The target is the SCP2 sterol-binding domain-containing protein from *Streptomyces*; the sequence shown may be one domain of it.

Target sequence: MLFEKLLHRADAELALGCRPAVDRPLAADGIDEFLVNLSFATSFAPKVANLRGPDKTIRFRTTDRDDAWLVRLRPDGFGLDTSPAADTADATVRGTAADLLLLVYGRLSYEAEALAHEGDEHLLGHWFANSAI

Starting binder, a nanobody, numbered sequentially along the chain: EVQLVESGGGLVQAGGSLRLSCAASGFTHGKLMYYWYRQAPGKEREWVAAILLGDITYYADSVKGRFTISRDNSKNTVYLQMNSLKPEDTAVYYCNVKTLGRSPRRTSYWGQGTQVTVSS

Here is the predicted structure of the unmutated complex.
Amino acid sequence: MLFEKLLHRADAELALGCRPAVDRPLAADGIDEFLVNLSFATSFAPKVANLRGPDKTIRFRTTDRDDAWLVRLRPDGFGLDTSPAADTADATVRGTAADLLLLVYGRLSYEAEALAHEGDEHLLGHWFANSAI
Amino acid sequence: EVQLVESGGGLVQAGGSLRLSCAASGFTHGKLMYYWYRQAPGKEREWVAAILLGDITYYADSVKGRFTISRDNSKNTVYLQMNSLKPEDTAVYYCNVKTLGRSPRRTSYWGQGTQVTVSS
């Protein structure tokens, strides 16, 4: 997919100390695809089965677009909620669409200077420790 | 009505190749994710390959480099190209299609399976 090629290019640019350039609408599509794909990945990424909880929520919100994603961790798995603005979230991470793309794919830490985060730190740590595919 | 029609199985000698197909119909649109599983006699069903949104592919270690999953979204059809087949690949191969349901719910559909037999 075009998306794997963009991530490979971003990895090369990071290795050279460059900030990767990712088109903003492509980045938002990539975040959506990653989060959906992750929810279907338990057969080949066993750590994803640990993404469960008692109705805990994480919001990802762009600072350079009007996009947000809310993931909800239930006892039987997690899913992407269709109404991300309606509820408070237990944790939130904000950044540009490009930086959020790098974040969800494990190329940036949620603690990186380019990102802002708030809320349940244990929940964020748990998510990023188990969301690699 | 949702239907999954698998084809392409058969008998082949070790080192040979087969291409499995699974045509999915009755889905209203969309974002389908495709999996291949297999079940050898006396064993549990095991995952073989997946193609998810964005054509991102994953393979079980036992088939990496030999099997290739691909799809044709215009036909809602997934393929499994199986090269360098081994007797250990002998199994019934199942197509599995997943689609989005209500969050966090998923909807999953299975084919009837196609037999692959690899003779030494």

Every structure and every binding outcome below was computed by a model; nothing was measured at the bench.

## Step 1: L53F/G54E/Y58W

Predicted binding with L53F/G54E/Y58W worsened sharply, so the starting design remained the running best. All three positions lie in CDR2. Leu53 had packed against the target's Glu33, Val36 and Asn37, with a backbone hydrogen bond to Asn37. Tyr58 had packed on the target's Phe44 and Ile133, while Gly54 only grazed Met1 and Glu33. With the edits, the model could not settle on a reliable placement, so there were no new contacts to compare. Each edit added bulk, which may have been more than this closely packed patch could take, but the three were never separated.

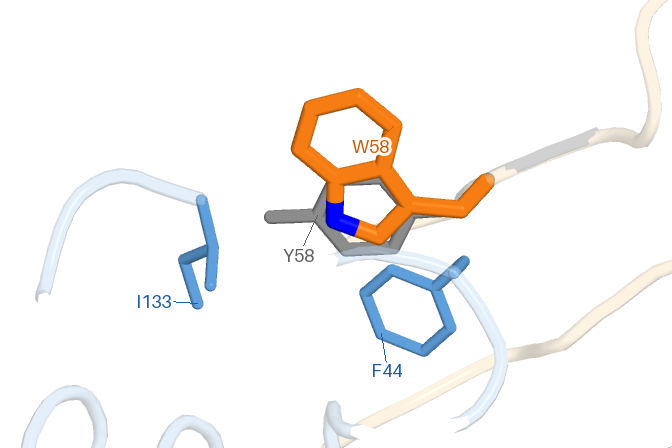
Close-up of Y58W laid onto the earlier design's pose, with the old side chain in gray, the new one in orange and target residues Phe44 and Ile133 in blue. Throughout, dashed lines are the polar contacts of just the one model drawn; the description keeps to bonds found in a majority of the models.

## Step 2: L52I/G54R/D55Y

Modeling suggested that, upon L52I/G54R/D55Y, the binder lost much of its affinity for the target; the starting design stayed in place. In CDR2, Leu52 had packed on the target's Asn37 and Phe44, and Asp55 had lightly met Met1 near Gly54. The edited binder had no dependable predicted pose. L52I kept a greasy side chain of similar size, whereas the other two edits put large side chains where small ones had been. Crowding there is a possible cause, though the contacts cannot confirm it.

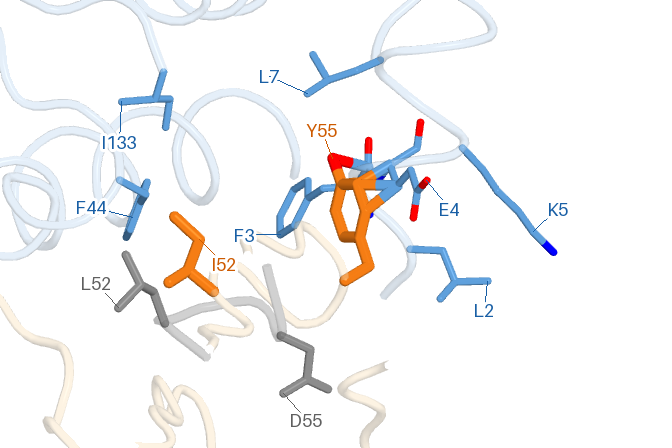
Close-up of D55Y and L52I, with target residues including Glu4, Phe44 and Ile133.

## Step 3: L53Q/G54S/Y58R

Variant L53Q/G54S/Y58R, scored against the target: a large predicted loss in affinity. The starting design was kept. Leu53 and Tyr58 were again the edited residues with substantial contacts, to Glu33, Val36 and Asn37 on a target helix and to Phe44 and Ile133 in target loops. Gln53 is polar and Arg58 is charged, so both probably suited the hydrophobic parts of these surfaces less well. G54S was a small change at a position with only slight contact. No trustworthy pose emerged to show which edit mattered most.

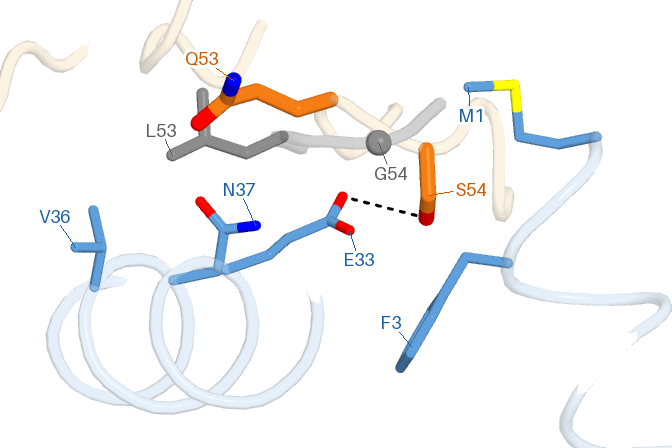
Close-up of L53Q and G54S, with target residues Met1, Phe3, Glu33, Val36 and Asn37.

## Step 4: L52W/L53P/Y58F

L52W/L53P/Y58F was expected to weaken binding greatly, and the running best did not change. The edits covered three CDR2 residues that together met the target's Glu33, Val36, Asn37, Phe44 and Ile133. Trp is much bulkier than Leu, so crowding at position 52 is one plausible reason. Pro53 also replaced a flexible side chain with a rigid ring, while Y58F removed only a hydroxyl. Because the model lost confidence in the whole pose, the damage cannot be divided among them.

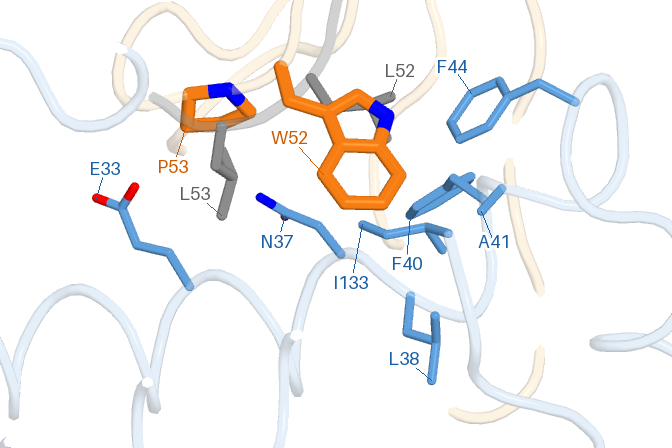
Close-up of L52W and L53P, with target residues including Glu33, Asn37 and Phe44.

## Step 5: M33N/L52Q/G54N

For the M33N/L52Q/G54N variant, the predicted strength of binding shrank greatly, leaving the starting design as the running best. Met33, in CDR1, had packed on the target's Phe40, a helix residue, and Leu52 had covered Asn37 and Phe44. Both became polar amides, which probably make poorer partners for the two target phenylalanines. Gly54 had offered little contact to begin with. The new pose was too uncertain to show what each replacement did.

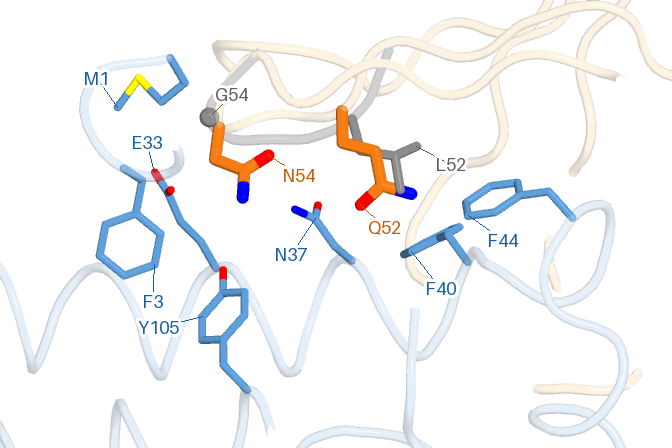
Close-up of L52Q and G54N laid onto the earlier design's pose, with target residues including Met1, Glu33, Asn37 and Phe44.

## Step 6: L52F/L53V/I56V

By the model's reckoning, the L52F/L53V/I56V variant was a far weaker binder than the running best, which was still the starting design. All three edits kept hydrophobic side chains in CDR2. Leu52 and Leu53 held their usual contacts before the change, and Ile56 lightly touched the target's Glu4, Asn37 and Tyr105. Again, no firm pose followed. Hydrophobicity alone was evidently not enough here; the altered sizes at 52 and 53 may have disturbed the fit, but the edits were not tested apart.

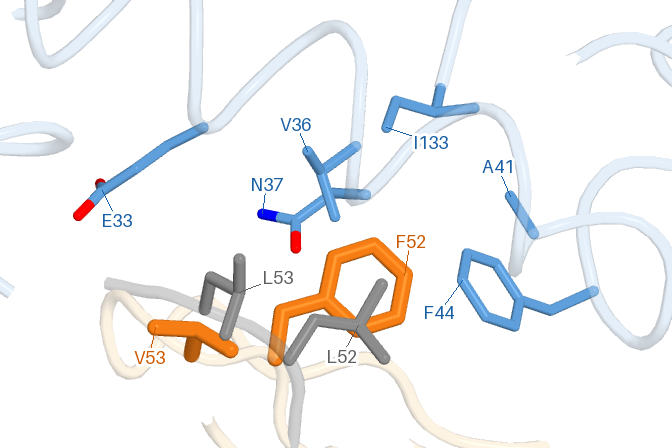
Close-up of L53V and L52F laid onto the earlier design's pose, with target residues including Glu33, Val36, Asn37 and Phe44.

## Step 7: H29S/M33F/G101D

Predicted binding with H29S/M33F/G101D improved greatly, and this variant became the running best. Only position 33, in CDR1, had a steady target contact: Met33 packed on Phe40 before, and Phe33 did so after. An aromatic side chain may suit the target's Phe40 better than Met did. H29S in CDR1 and G101D in CDR3 made no steady contact before or after, yet their share in the gain cannot be ruled out. The gain came even though Leu53 lost its packing on Asn37.

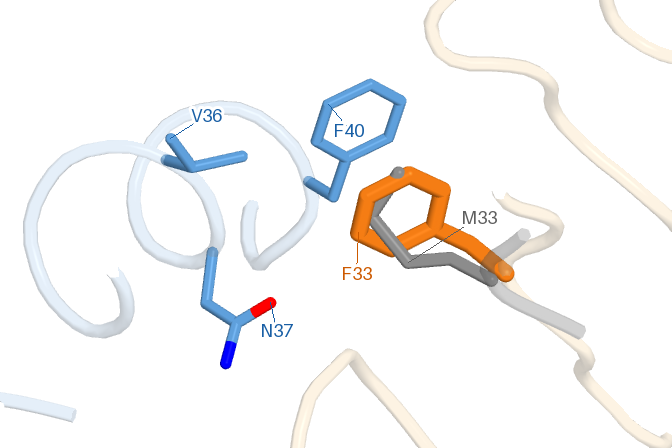
Close-up of M33F, with target residues Val36, Asn37 and Phe40.

## Step 8: I56R/P104G/T107S

Modeling suggested that, upon I56R/P104G/T107S, the binder gained affinity for the target, and the variant replaced the running best. In the design from step 7, Ile56 had packed on the target's Phe3. Arg56 instead lightly touched Glu4, Leu7, Glu33, Asn37 and Tyr105. Its positive charge probably suits a neighborhood containing two glutamates. Elsewhere, Phe33 added packing on Val36, and Leu53 regained its packing on Asn37. The CDR3 edits, P104G and T107S, had no steady target contact, and no test isolated I56R from them.

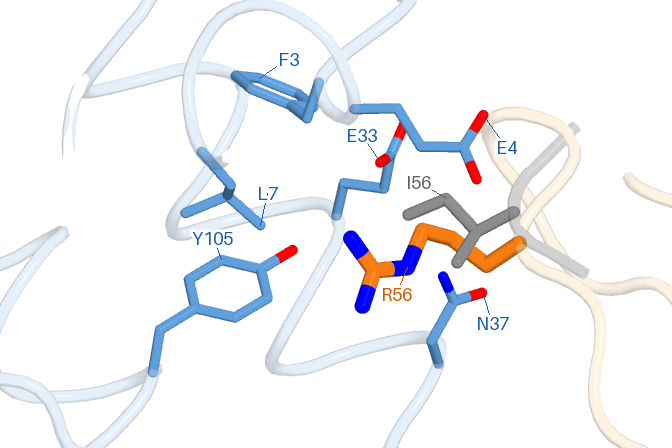
Close-up of I56R, with target residues Phe3, Glu4, Leu7, Glu33, Asn37 and Tyr105.

## Step 9: L32A/Y34L/R106K

Variant L32A/Y34L/R106K, scored against the target: no clear change in predicted affinity. The design from step 8 was retained. In CDR3, Arg106 had a hydrogen bond to the target's Ser39 and packed on Phe40; Lys106 kept both contacts. The shared positive charge and polar end of these side chains may explain why the swap was tolerated. Neither CDR1 position, 32 or 34, met the target steadily in either version. Leu53 did lose its packing on Glu33, without a clear cost overall.

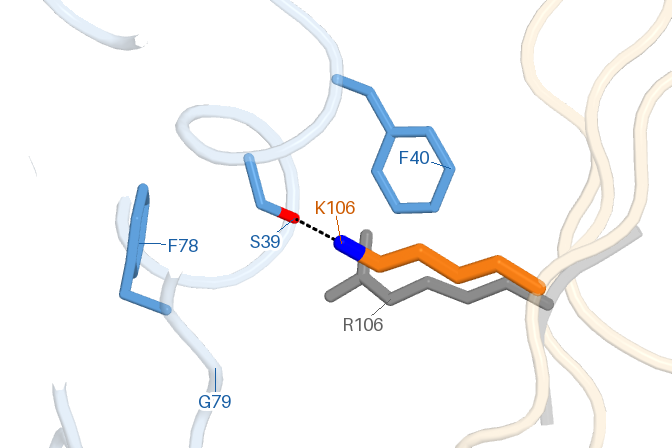
Close-up of R106K, with target residues Ser39, Phe40, Phe78 and Gly79.

## Step 10: Y35F/D55S/Y58K

Y35F/D55S/Y58K was expected to weaken binding, so the step 8 design was carried on. Tyr35, in CDR1, had a side-chain hydrogen bond to the backbone of the target's Phe40; Phe35, which lacks the hydroxyl, only grazed that residue. Lys58 still packed on Phe44 but lost Ile133. Ser55 gained no more than a light touch on Met1. Arg56 formed a salt bridge with the target's Glu4, but this did not offset the predicted loss. Tyr35's missing hydrogen bond is a likely contributor, alongside the reduced packing at 58.

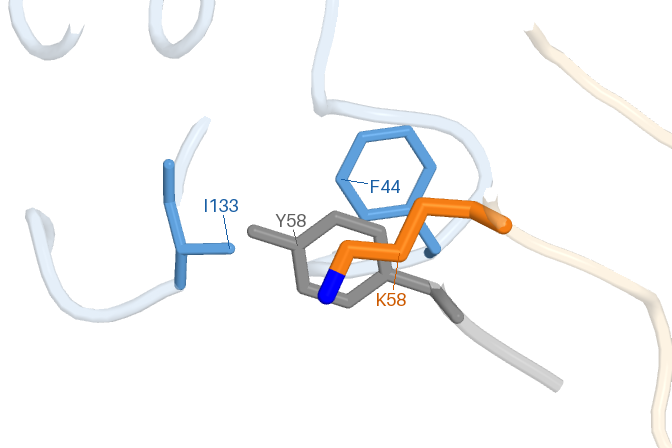
Close-up of Y58K, with target residues Phe44 and Ile133.

## Step 11: F33R/A50L/R106E

For the F33R/A50L/R106E variant, the predicted strength of binding shrank sharply, and the running best was unchanged. Phe33 had packed on Val36 and Phe40, Ala50 in CDR2 on Phe44, and Arg106 on Phe40 with a hydrogen bond to Ser39. Arg33 would set a charge against a hydrophobic part of the target, a probable source of trouble. A50L added bulk and R106E reversed a charge, so either could also have contributed. The model found no convincing pose.

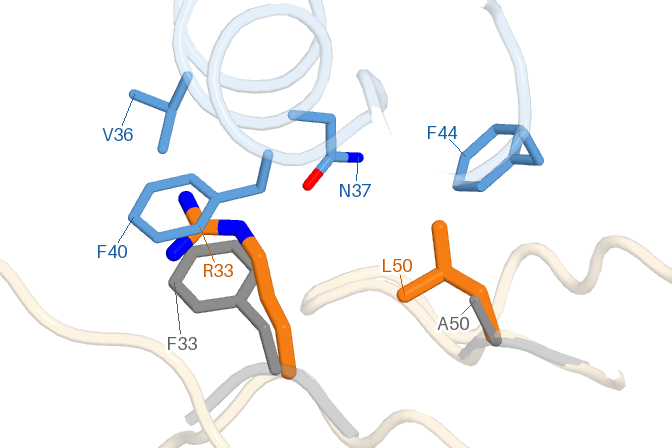
Close-up of F33R and A50L laid onto the earlier design's pose, with target residues Val36, Asn37, Phe40 and Phe44.

## Step 12: F33Y/L52R/L100V

By the model's reckoning, the F33Y/L52R/L100V variant was a far weaker binder than the running best, so the step 8 design stayed. F33Y kept the aromatic ring and added a hydroxyl. L52R put a charge where Leu had packed on Asn37 and Phe44, and L100V shortened a CDR3 side chain that had packed on Phe40. The charge at 52 is the most drastic of these changes and a reasonable suspect. With the pose unresolved, this step does not show whether Tyr33 would be acceptable alone.

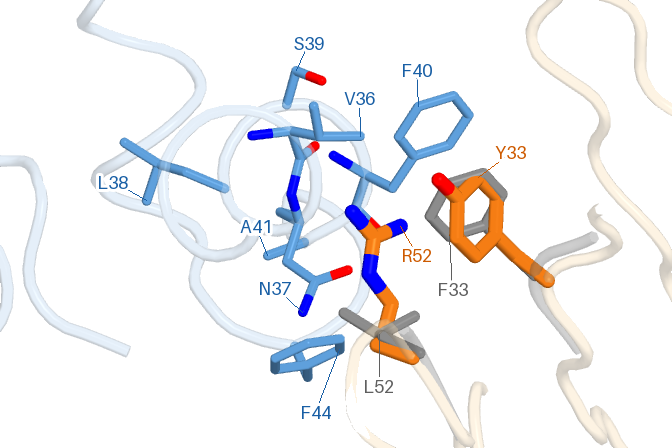
Close-up of L52R and F33Y laid onto the earlier design's pose, with target residues including Val36, Asn37, Phe40 and Phe44.

## Step 13: Y58K/K98F/R106I

Predicted binding with Y58K/K98F/R106I worsened sharply, and the step 8 design was kept. Lys98 and Arg106, both in CDR3, had packed on the target's Phe40, and Arg106 also had its hydrogen bond to Ser39. Ile106 cannot make a side-chain hydrogen bond, which may help explain why it fared worse than Lys106 had in step 9. Still, K98F and Y58K changed contact residues at the same time, and no reliable pose separated their effects.

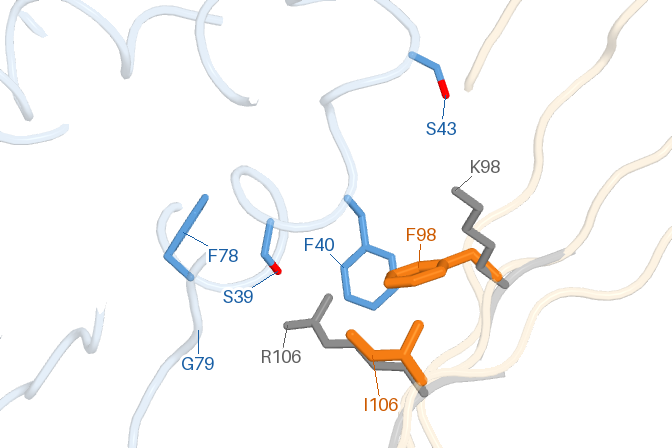
Close-up of R106I and K98F laid onto the earlier design's pose, with target residues Ser39, Phe40, Ser43, Phe78 and Gly79.

## Step 14: A50L/L52R/Y58F

Modeling suggested that, upon A50L/L52R/Y58F, the binder lost much of its affinity for the target, and the running best held its place. All three CDR2 residues had packed on the target's Phe44; Leu52 also met Asn37, and Tyr58 met Ile133. The edits brought in extra bulk at 50, a charge at 52 and the loss of a hydroxyl at 58. The charge against Phe44 may have been costly, but the predicted pose was too unsure to assign blame.

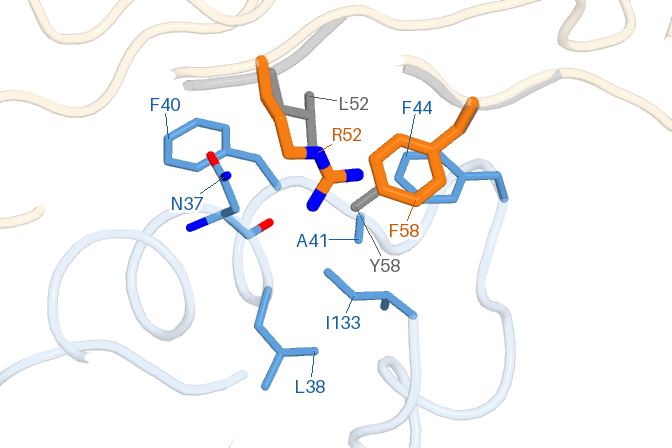
Close-up of L52R and Y58F laid onto the earlier design's pose, with target residues including Asn37, Phe44 and Ile133.

## Step 15: L53I/D55S/L100M

Variant L53I/D55S/L100M, scored against the target: a loss in predicted affinity. The step 8 design was again retained. Ile53 kept its packing on Glu33 and the backbone hydrogen bond to Asn37, but lost its packing on Val36 and Asn37. That reduced contact probably contributed, since the differently branched Ile did not replace Leu fully. Met100 still packed on Phe40, and Ser55 merely brushed Met1, so neither offers an obvious explanation.

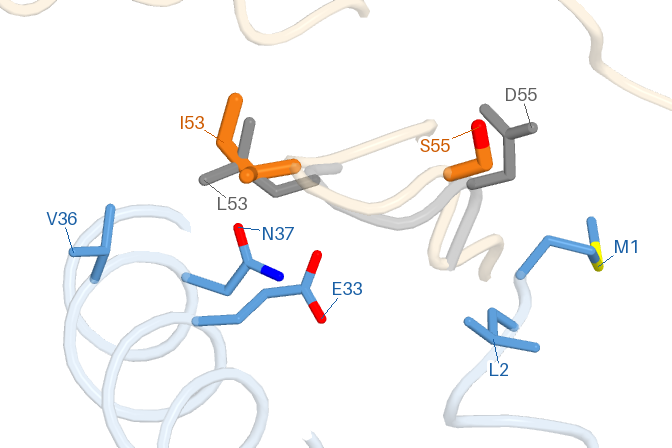
Close-up of L53I and D55S, with target residues Met1, Leu2, Glu33, Val36 and Asn37.

## Step 16: G30E/L32S/S108D

G30E/L32S/S108D was expected to leave binding about as it was, and the running best was not replaced. Gly30 and Leu32 sit in CDR1 and Ser108 in CDR3. None had a steady target contact before or after editing, which fits the small effect even though two edits introduced negative charges.

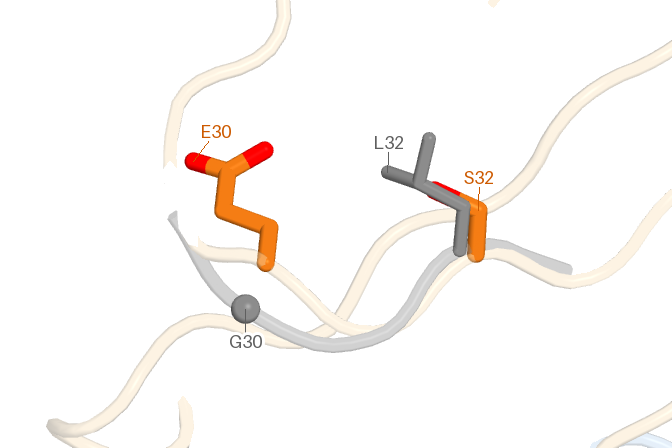
Close-up of G30E and L32S, with no target residue close enough to be drawn.

## The overall best

The best design was the one from step 8, predicted to bind far better than the start. It carries H29S/M33F/I56R/G101D/P104G/T107S.

Final binder sequence: EVQLVESGGGLVQAGGSLRLSCAASGFTSGKLFYYWYRQAPGKEREWVAAILLGDRTYYADSVKGRFTISRDNSKNTVYLQMNSLKPEDTAVYYCNVKTLDRSGRRSSYWGQGTQVTVSS

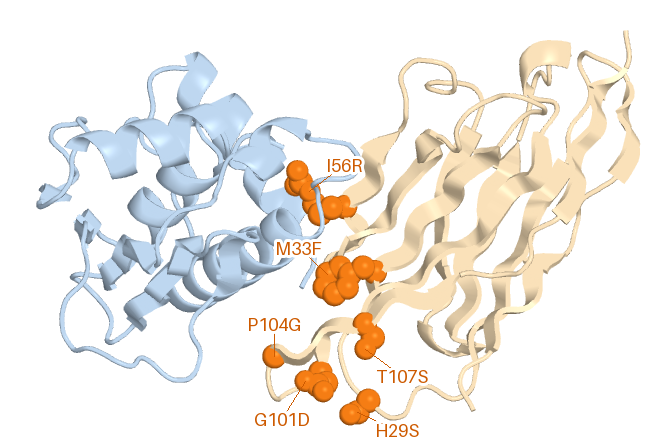
The whole final complex, with the target in pale blue, the binder in pale orange and the side chains that differ from the start as orange spheres.

## What this target wants from a binder

The predictions favor a largely hydrophobic surface built around the target's Phe40 and Phe44, supported by a few hydrogen bonds. At position 33, Phe is the preferred choice so far; Asn, Arg and Tyr appeared only in losing combinations, so Tyr remains unresolved. Tyr35 is worth keeping for its hydrogen bond to Phe40's backbone.

In CDR2, Leu52, Leu53 and Tyr58 deserve the most caution. Every set that changed any of them was predicted to be worse, including sets with hydrophobic replacements, although no edit there was tested alone. Ala50 is best left small for now, as A50L failed in both combinations. Arg56 is favored near Glu4 and Glu33, with its individual benefit unproven.

In CDR3, position 106 appears to want a positively charged side chain able to hydrogen-bond with Ser39: Lys matched Arg, while Glu and Ile appeared only in losing sets. Leu100 and Lys98 are sensible to retain, on thinner evidence. Positions 30, 32 and 108 looked tolerant and offer room for change. The main things to avoid are charges against the Phe40 and Phe44 surface, and several simultaneous edits to the CDR2 contacts.